Designing a minibinder against a Marinobacter thioesterase

The target is a thioesterase from Marinobacter, possibly just one domain of the enzyme.

Target sequence: MAQLARLKERINEEIPLTRALGVTFSDYTGDSIIARAPLASNHNHQGTGFGGSLYAVAVTAAWSLLELWLEARGLMGRVIIQSGTMDYGLPVSNNFHARCTLPSEEDMQRFARSVERRGKGRVCLESTVFVDEGGSAFPAATFSGRFVVIKGEDGPDT

Starting binder, 84 residues: DDDDESVFKELEGASPSQLKFFFAAVAFAVAESKNPKKAAARAERILKRQGLDAEVSAERINGGKGTRIDIKLSDKSVERLASQ

The site combines a strand running through target I80 to Y88 with a neighbouring, largely helical surface that includes G51, G52, Y55 and A56. The binder pairs its second strand with the target strand and lays its second and fourth helices alongside. All structures and binding outcomes here are computer predictions, not measurements. Each mutant carries one replacement and is compared with the parent sequence, the best design up to that point.

1. Binder F28, in the second helix, rests against target G52. Could F28W strengthen predicted binding? Result: No, binding is expected to stay about level, and the parent stands. The tryptophan keeps G52 and also reaches target L17 and L21, but this extra hydrophobic contact brings no evident benefit.

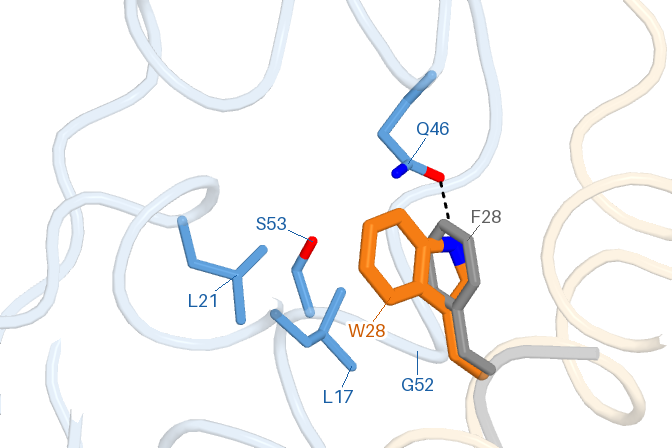
F28W beside target L17, L21 and G52, with the old side chain gray, the new one orange and target residues blue. Only one of the repeated predictions is pictured each time, with dashes for its possible hydrogen bonds; a bond that most other predictions lack is treated as absent in the text.

2. What does F28Q, which puts an amide in place of the same ring over target G52, mean for binding? Result: Enhanced binding is predicted, and this mutant becomes the parent. The glutamine lies against target F50 and G52 and hydrogen bonds to the backbone of G51 and G52. Glycines leave their backbone accessible, so the gain plausibly comes from offering it a polar partner, which phenylalanine cannot do.

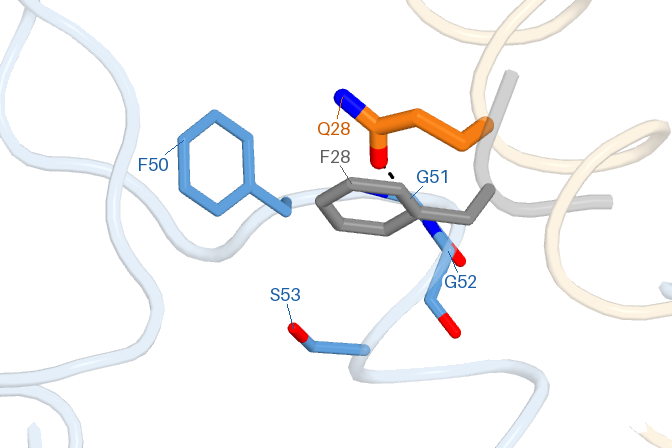
F28Q with target F50, G51, G52 and S53.

3. Binder Q28 now touches target F50 and bonds to the G51 and G52 backbone. Is Q28Y a replacement we would regret ordering? Result: Probably; predicted binding gets worse, so glutamine stays. The tyrosine touches only G52 and makes neither hydrogen bond. Its hydroxyl, at the far end of a rigid ring, seems poorly placed to stand in for the amide.

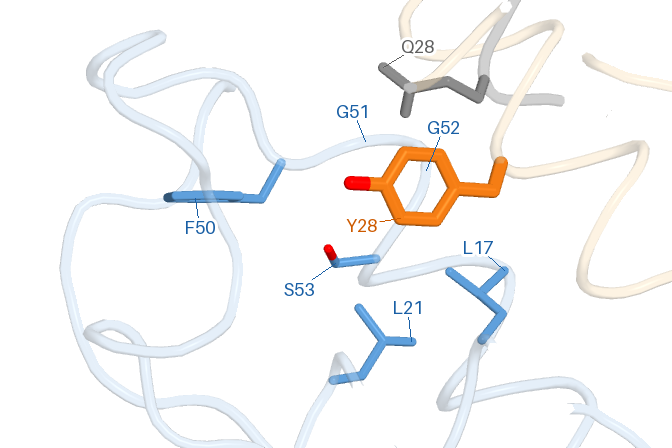
Q28Y with target L17, L21 and F50 to S53.

4. Would you expect Q28N, which shortens that backbone-bonding side chain by one carbon, to loosen the binder's hold? Result: No, the modelled hold is about the same, and the parent is kept. The asparagine still touches target G52 and bonds to its backbone, while binder E32 takes up contact with target F50. Having an amide here appears to matter more than its exact reach.

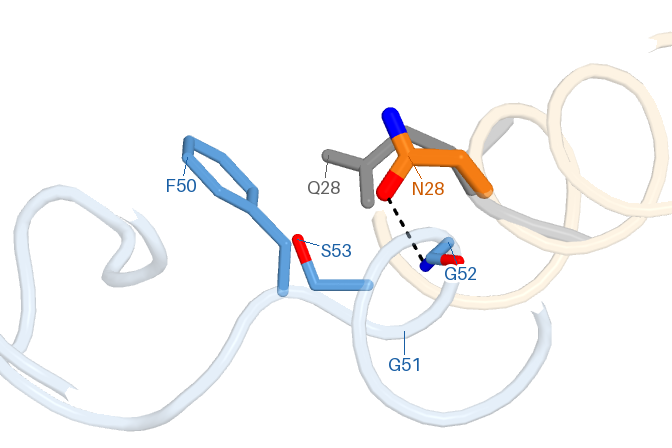
Q28N with target F50, G51, G52 and S53.

5. Binder V78, in the fourth helix, nestles against target I80, Q82 and V148. If we introduce V78Y, should the binder improve? Result: No, expect a decline; valine stays. The tyrosine keeps Q82 and V148 and gains a hydrogen bond to target R122, but leaves I80. The ring is probably too large for the space, and the new bond does not compensate.

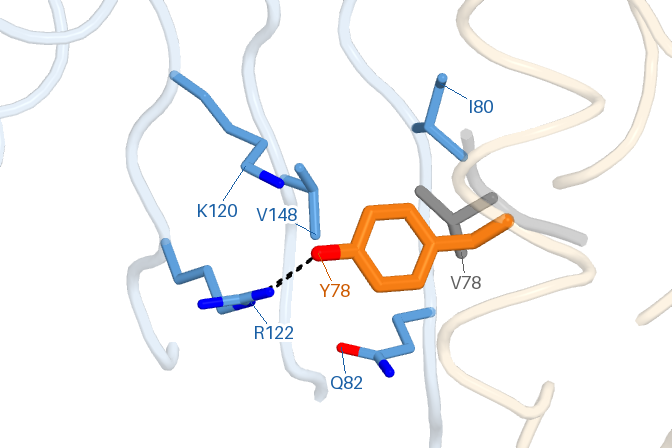
V78Y among target I80, Q82, R122 and V148.

6. Binder L19, in the second helix, leans on target I81. Could L19F boost modelled binding? Result: No, binding is predicted to hold roughly steady, and leucine is retained. The phenylalanine touches both I80 and I81 of the target. Either hydrophobic side chain seems adequate here.

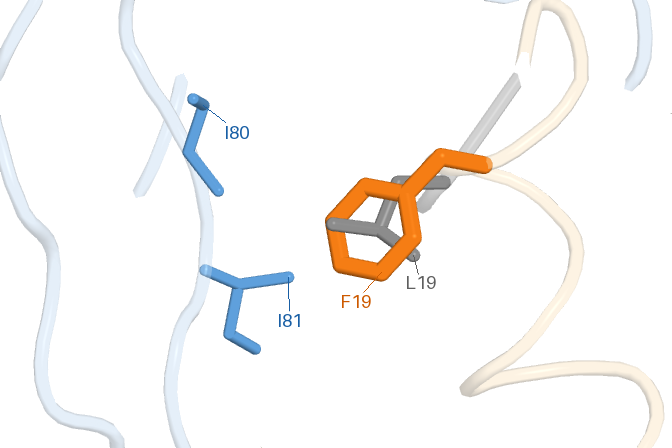
L19F next to target I80 and I81.

7. Binder N62 sits in a loop and only grazes target G89. What is the consequence of N62G? Result: Predicted binding is essentially unaltered, so the parent stands. The glycine has no lasting contact with the target, suggesting that the asparagine contributes little at this edge of the site.

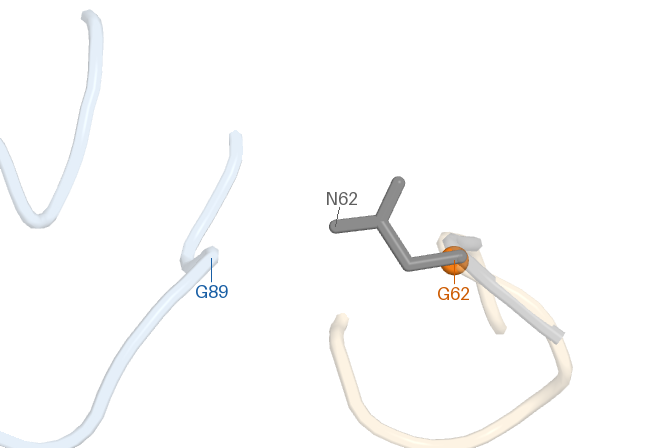
N62G near target G89.

8. Would we regret ordering V78T, which sets a hydroxyl where binder V78 meets target I80, Q82 and V148? Result: Not really; computed binding is about unchanged, and valine remains. The threonine keeps all those neighbours and adds a hydrogen bond to Q82. It has nearly the shape of valine, so a compact, branched outline may count for more than being purely hydrophobic.

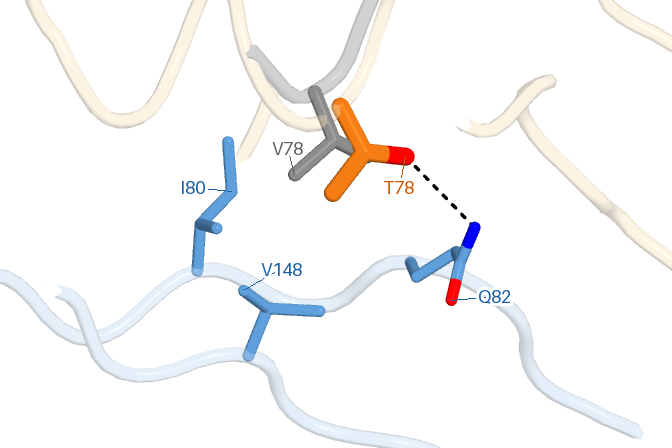
V78T with target I80, Q82 and V148.

9. Binder S74, in the loop before the fourth helix, brushes target Q82. Would you expect S74G to loosen the hold? Result: No, the predicted hold is much the same, and the parent is kept. Glycine brushes Q82 just as lightly, so the serine hydroxyl is probably dispensable.

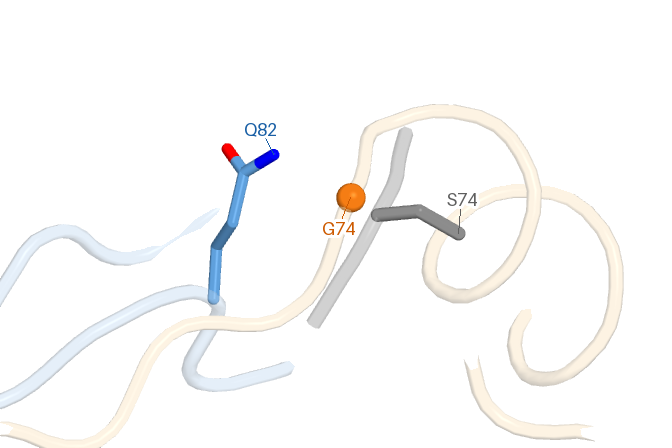
S74G near target Q82.

10. Binder G66, in the second strand, makes only glancing contact with target Y88. If we introduce G66L, should we expect an improvement? Result: No, a decline is expected, and glycine stays. The leucine merely skims target Y88 and G89, while binder I61 loses target D87 and binder Q28 loses its bond to target G51. Glycine may allow a backbone shape that leucine strains, though the contacts do not establish this.

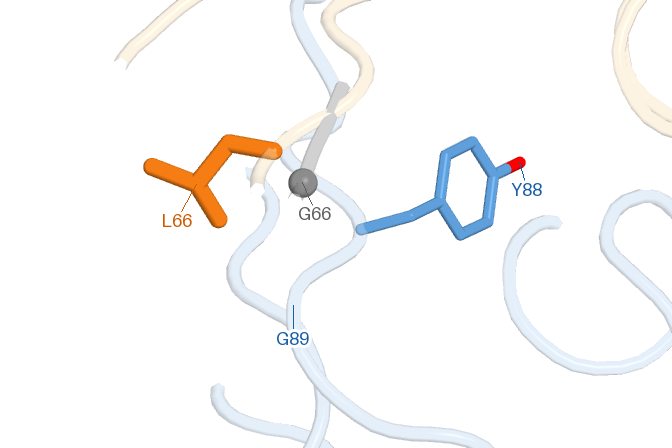
G66L beside target Y88 and G89.

11. Binder D70, in the middle of the paired strand, hydrogen bonds to target T85. Could D70T strengthen computed binding? Result: Yes, it is predicted to, and this mutant becomes the parent. The threonine keeps the T85 bond. Elsewhere, binder P16, F21 and A24 gain contact with target I80, A56 and Y55, respectively, while a few contacts lapse, including the bond from binder Q28 to target G51. Threonine favors strand geometry much more than aspartate does, so it may steady the pairing.

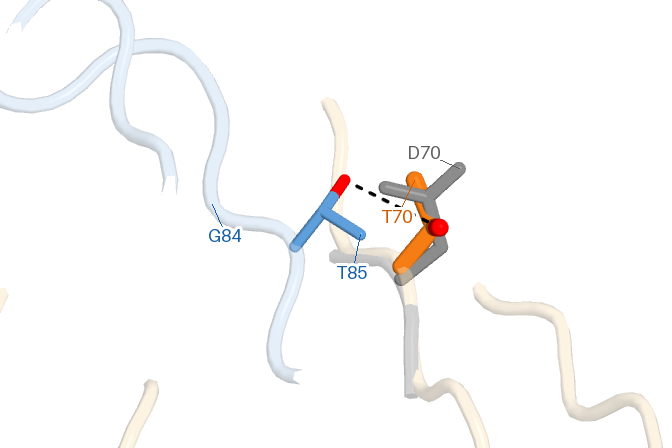
D70T opposite target G84 and T85.

12. Binder S6, in the first helix, has no persistent contact with the target. What does S6E do to binding? Result: Reduced binding is predicted, so serine stays. The glutamate makes no steady contact either, yet the new contacts of binder P16, F21 and A24 disappear. Any effect is presumably indirect, and the contacts do not reveal its cause.

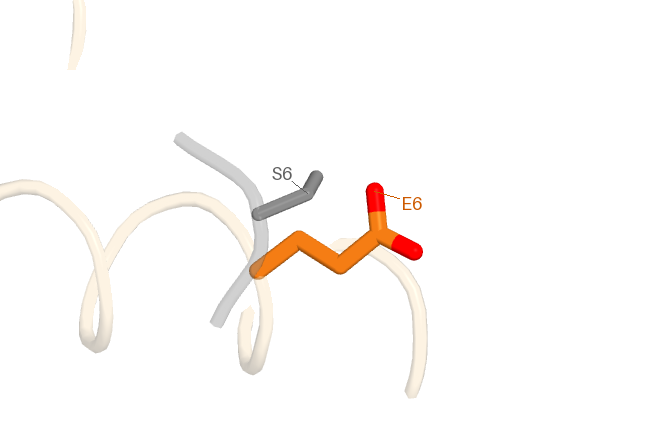
S6E, with no target residue close enough to be drawn.

13. In the current parent, binder Q28 touches target F50 and G52 and bonds to the G52 backbone. Is Q28L an order we would regret? Result: Very probably; predicted binding gets far worse, and glutamine stays. The leucine touches only G52, with no hydrogen bond, and binder P16, L19 and K20 lose contacts further along the helix. Leucine is close to glutamine in size, which again points to the amide as the useful feature.

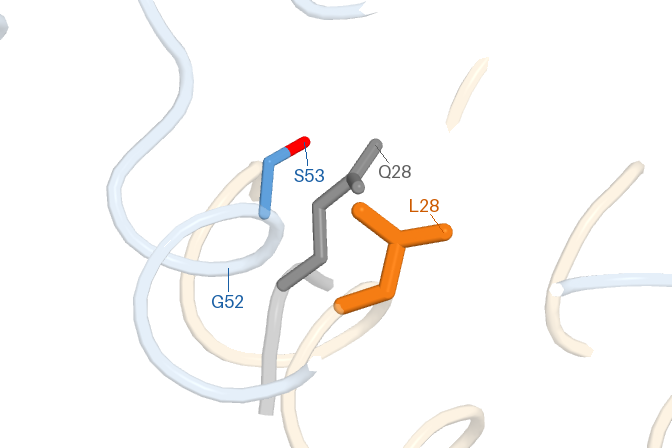
Q28L with target G52 and S53, the old binder laid onto the new pose.

14. Binder F23, in the second helix, lies against target Y55, I81, Q82 and S83. Would you expect F23L to loosen the hold? Result: Yes, the modelled hold loosens, and phenylalanine is kept. The leucine retains Y55 and I81 but no longer reaches Q82 or S83. The broad ring seems to bridge the target's helix and strand in a way the smaller side chain cannot.

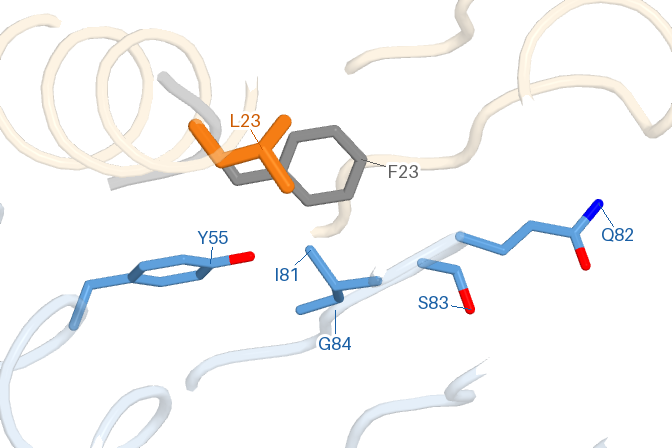
F23L among target Y55, I81, Q82 and S83.

15. Binder V78 now rests on target Q82 and V148. If we introduce V78Q, should the binder improve? Result: No, expect a steep decline; the parent stands. The glutamine touches the same residues, but binder L73 loses its packing against target Q82, and binder A82 loses target I150. Since threonine is tolerated, polarity alone is an unlikely cause; the longer side chain may unseat its neighbours.

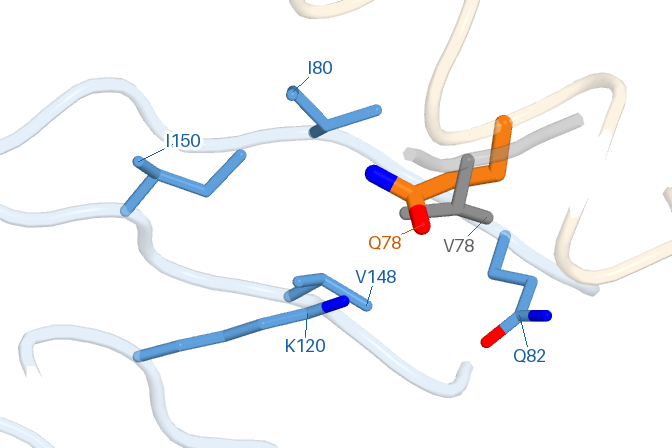
V78Q with target I80, Q82, V148 and I150.

16. Could V78M, a longer hydrophobic side chain in place of the valine on target Q82 and V148, boost predicted binding? Result: No, it is predicted to reduce binding, so valine remains. The methionine keeps both neighbours, but binder L73 again stops packing against Q82, and binder L19 and Q28 lose target I81 and F50, respectively. Taken together, the replacements here suggest a space suited to short, branched side chains.

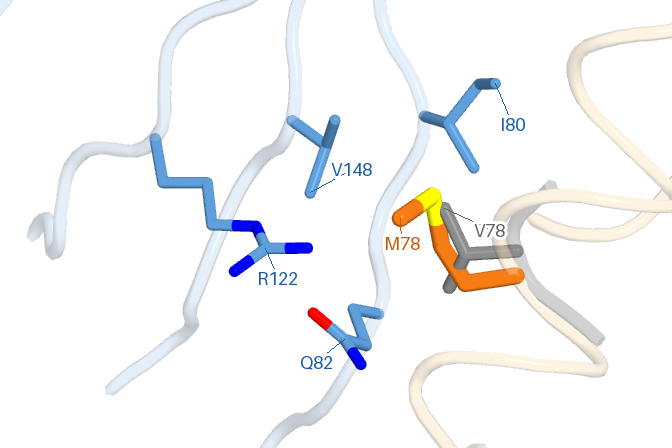
V78M with target I80, Q82, R122 and V148.

17. Binder A24, in the second helix, sits against target Y55 and A56. What is the binding consequence of A24Y? Result: Reduced binding is predicted, and alanine stays. The tyrosine keeps A56 and reaches target L17 but gives up Y55, while binder P16, L19 and K20 lose contacts. A small side chain probably lets the helix lie close to the target.

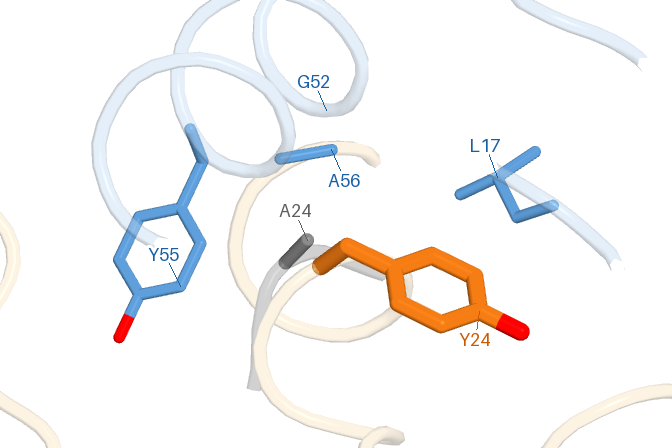
A24Y with target L17, G52, Y55 and A56.

The best design overall is mutant 11, which carries F28Q+D70T. It is predicted to bind far better than the starting binder, and its interface is modelled with confidence.

Final sequence: DDDDESVFKELEGASPSQLKFFFAAVAQAVAESKNPKKAAARAERILKRQGLDAEVSAERINGGKGTRITIKLSDKSVERLASQ

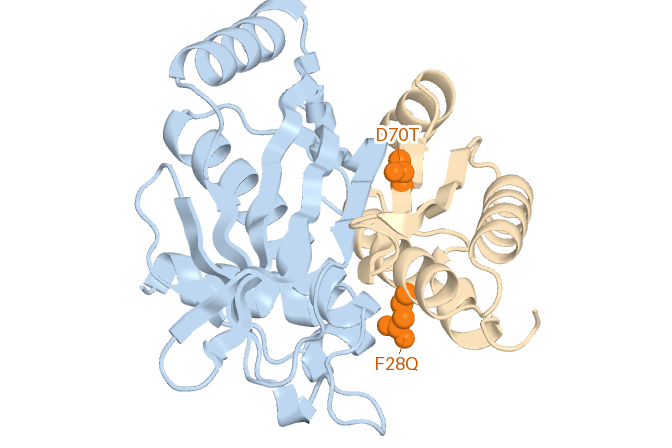
The whole final complex, with the target pale blue, the binder pale orange and the side chains changed by F28Q+D70T as orange spheres.

What does this target want from a binder? The predictions favor a strand that pairs with its own: binder T67, I69, I71 and L73 make backbone hydrogen bonds to target Y88, M86, G84 and Q82. Along that strand, threonine is preferred to aspartate at binder position 70, facing target T85. Salt bridges join binder R68 to target D87 and binder E79 to target K120, though no mutant tests their value.

On the binder's second helix, the predictions favor an amide at position 28, glutamine or asparagine, to meet the backbone of target G52. They also favor phenylalanine at 23, spanning target Y55 and I81 to S83, and a small residue such as alanine at 24. On the fourth helix, position 78 does best with compact valine or threonine against target Q82 and V148. Binder positions 19, 62 and 74 tolerate the replacements tried, with no predicted gain.

The predictions argue against aromatic rings or leucine at binder position 28, long or bulky side chains at 78, and a large ring at 24. They also disfavor leucine at 23 or 66 and, for unclear reasons, glutamate at 6. Reaching more of the target is not enough by itself: the favored side chains fit the available space and match the chemistry they face.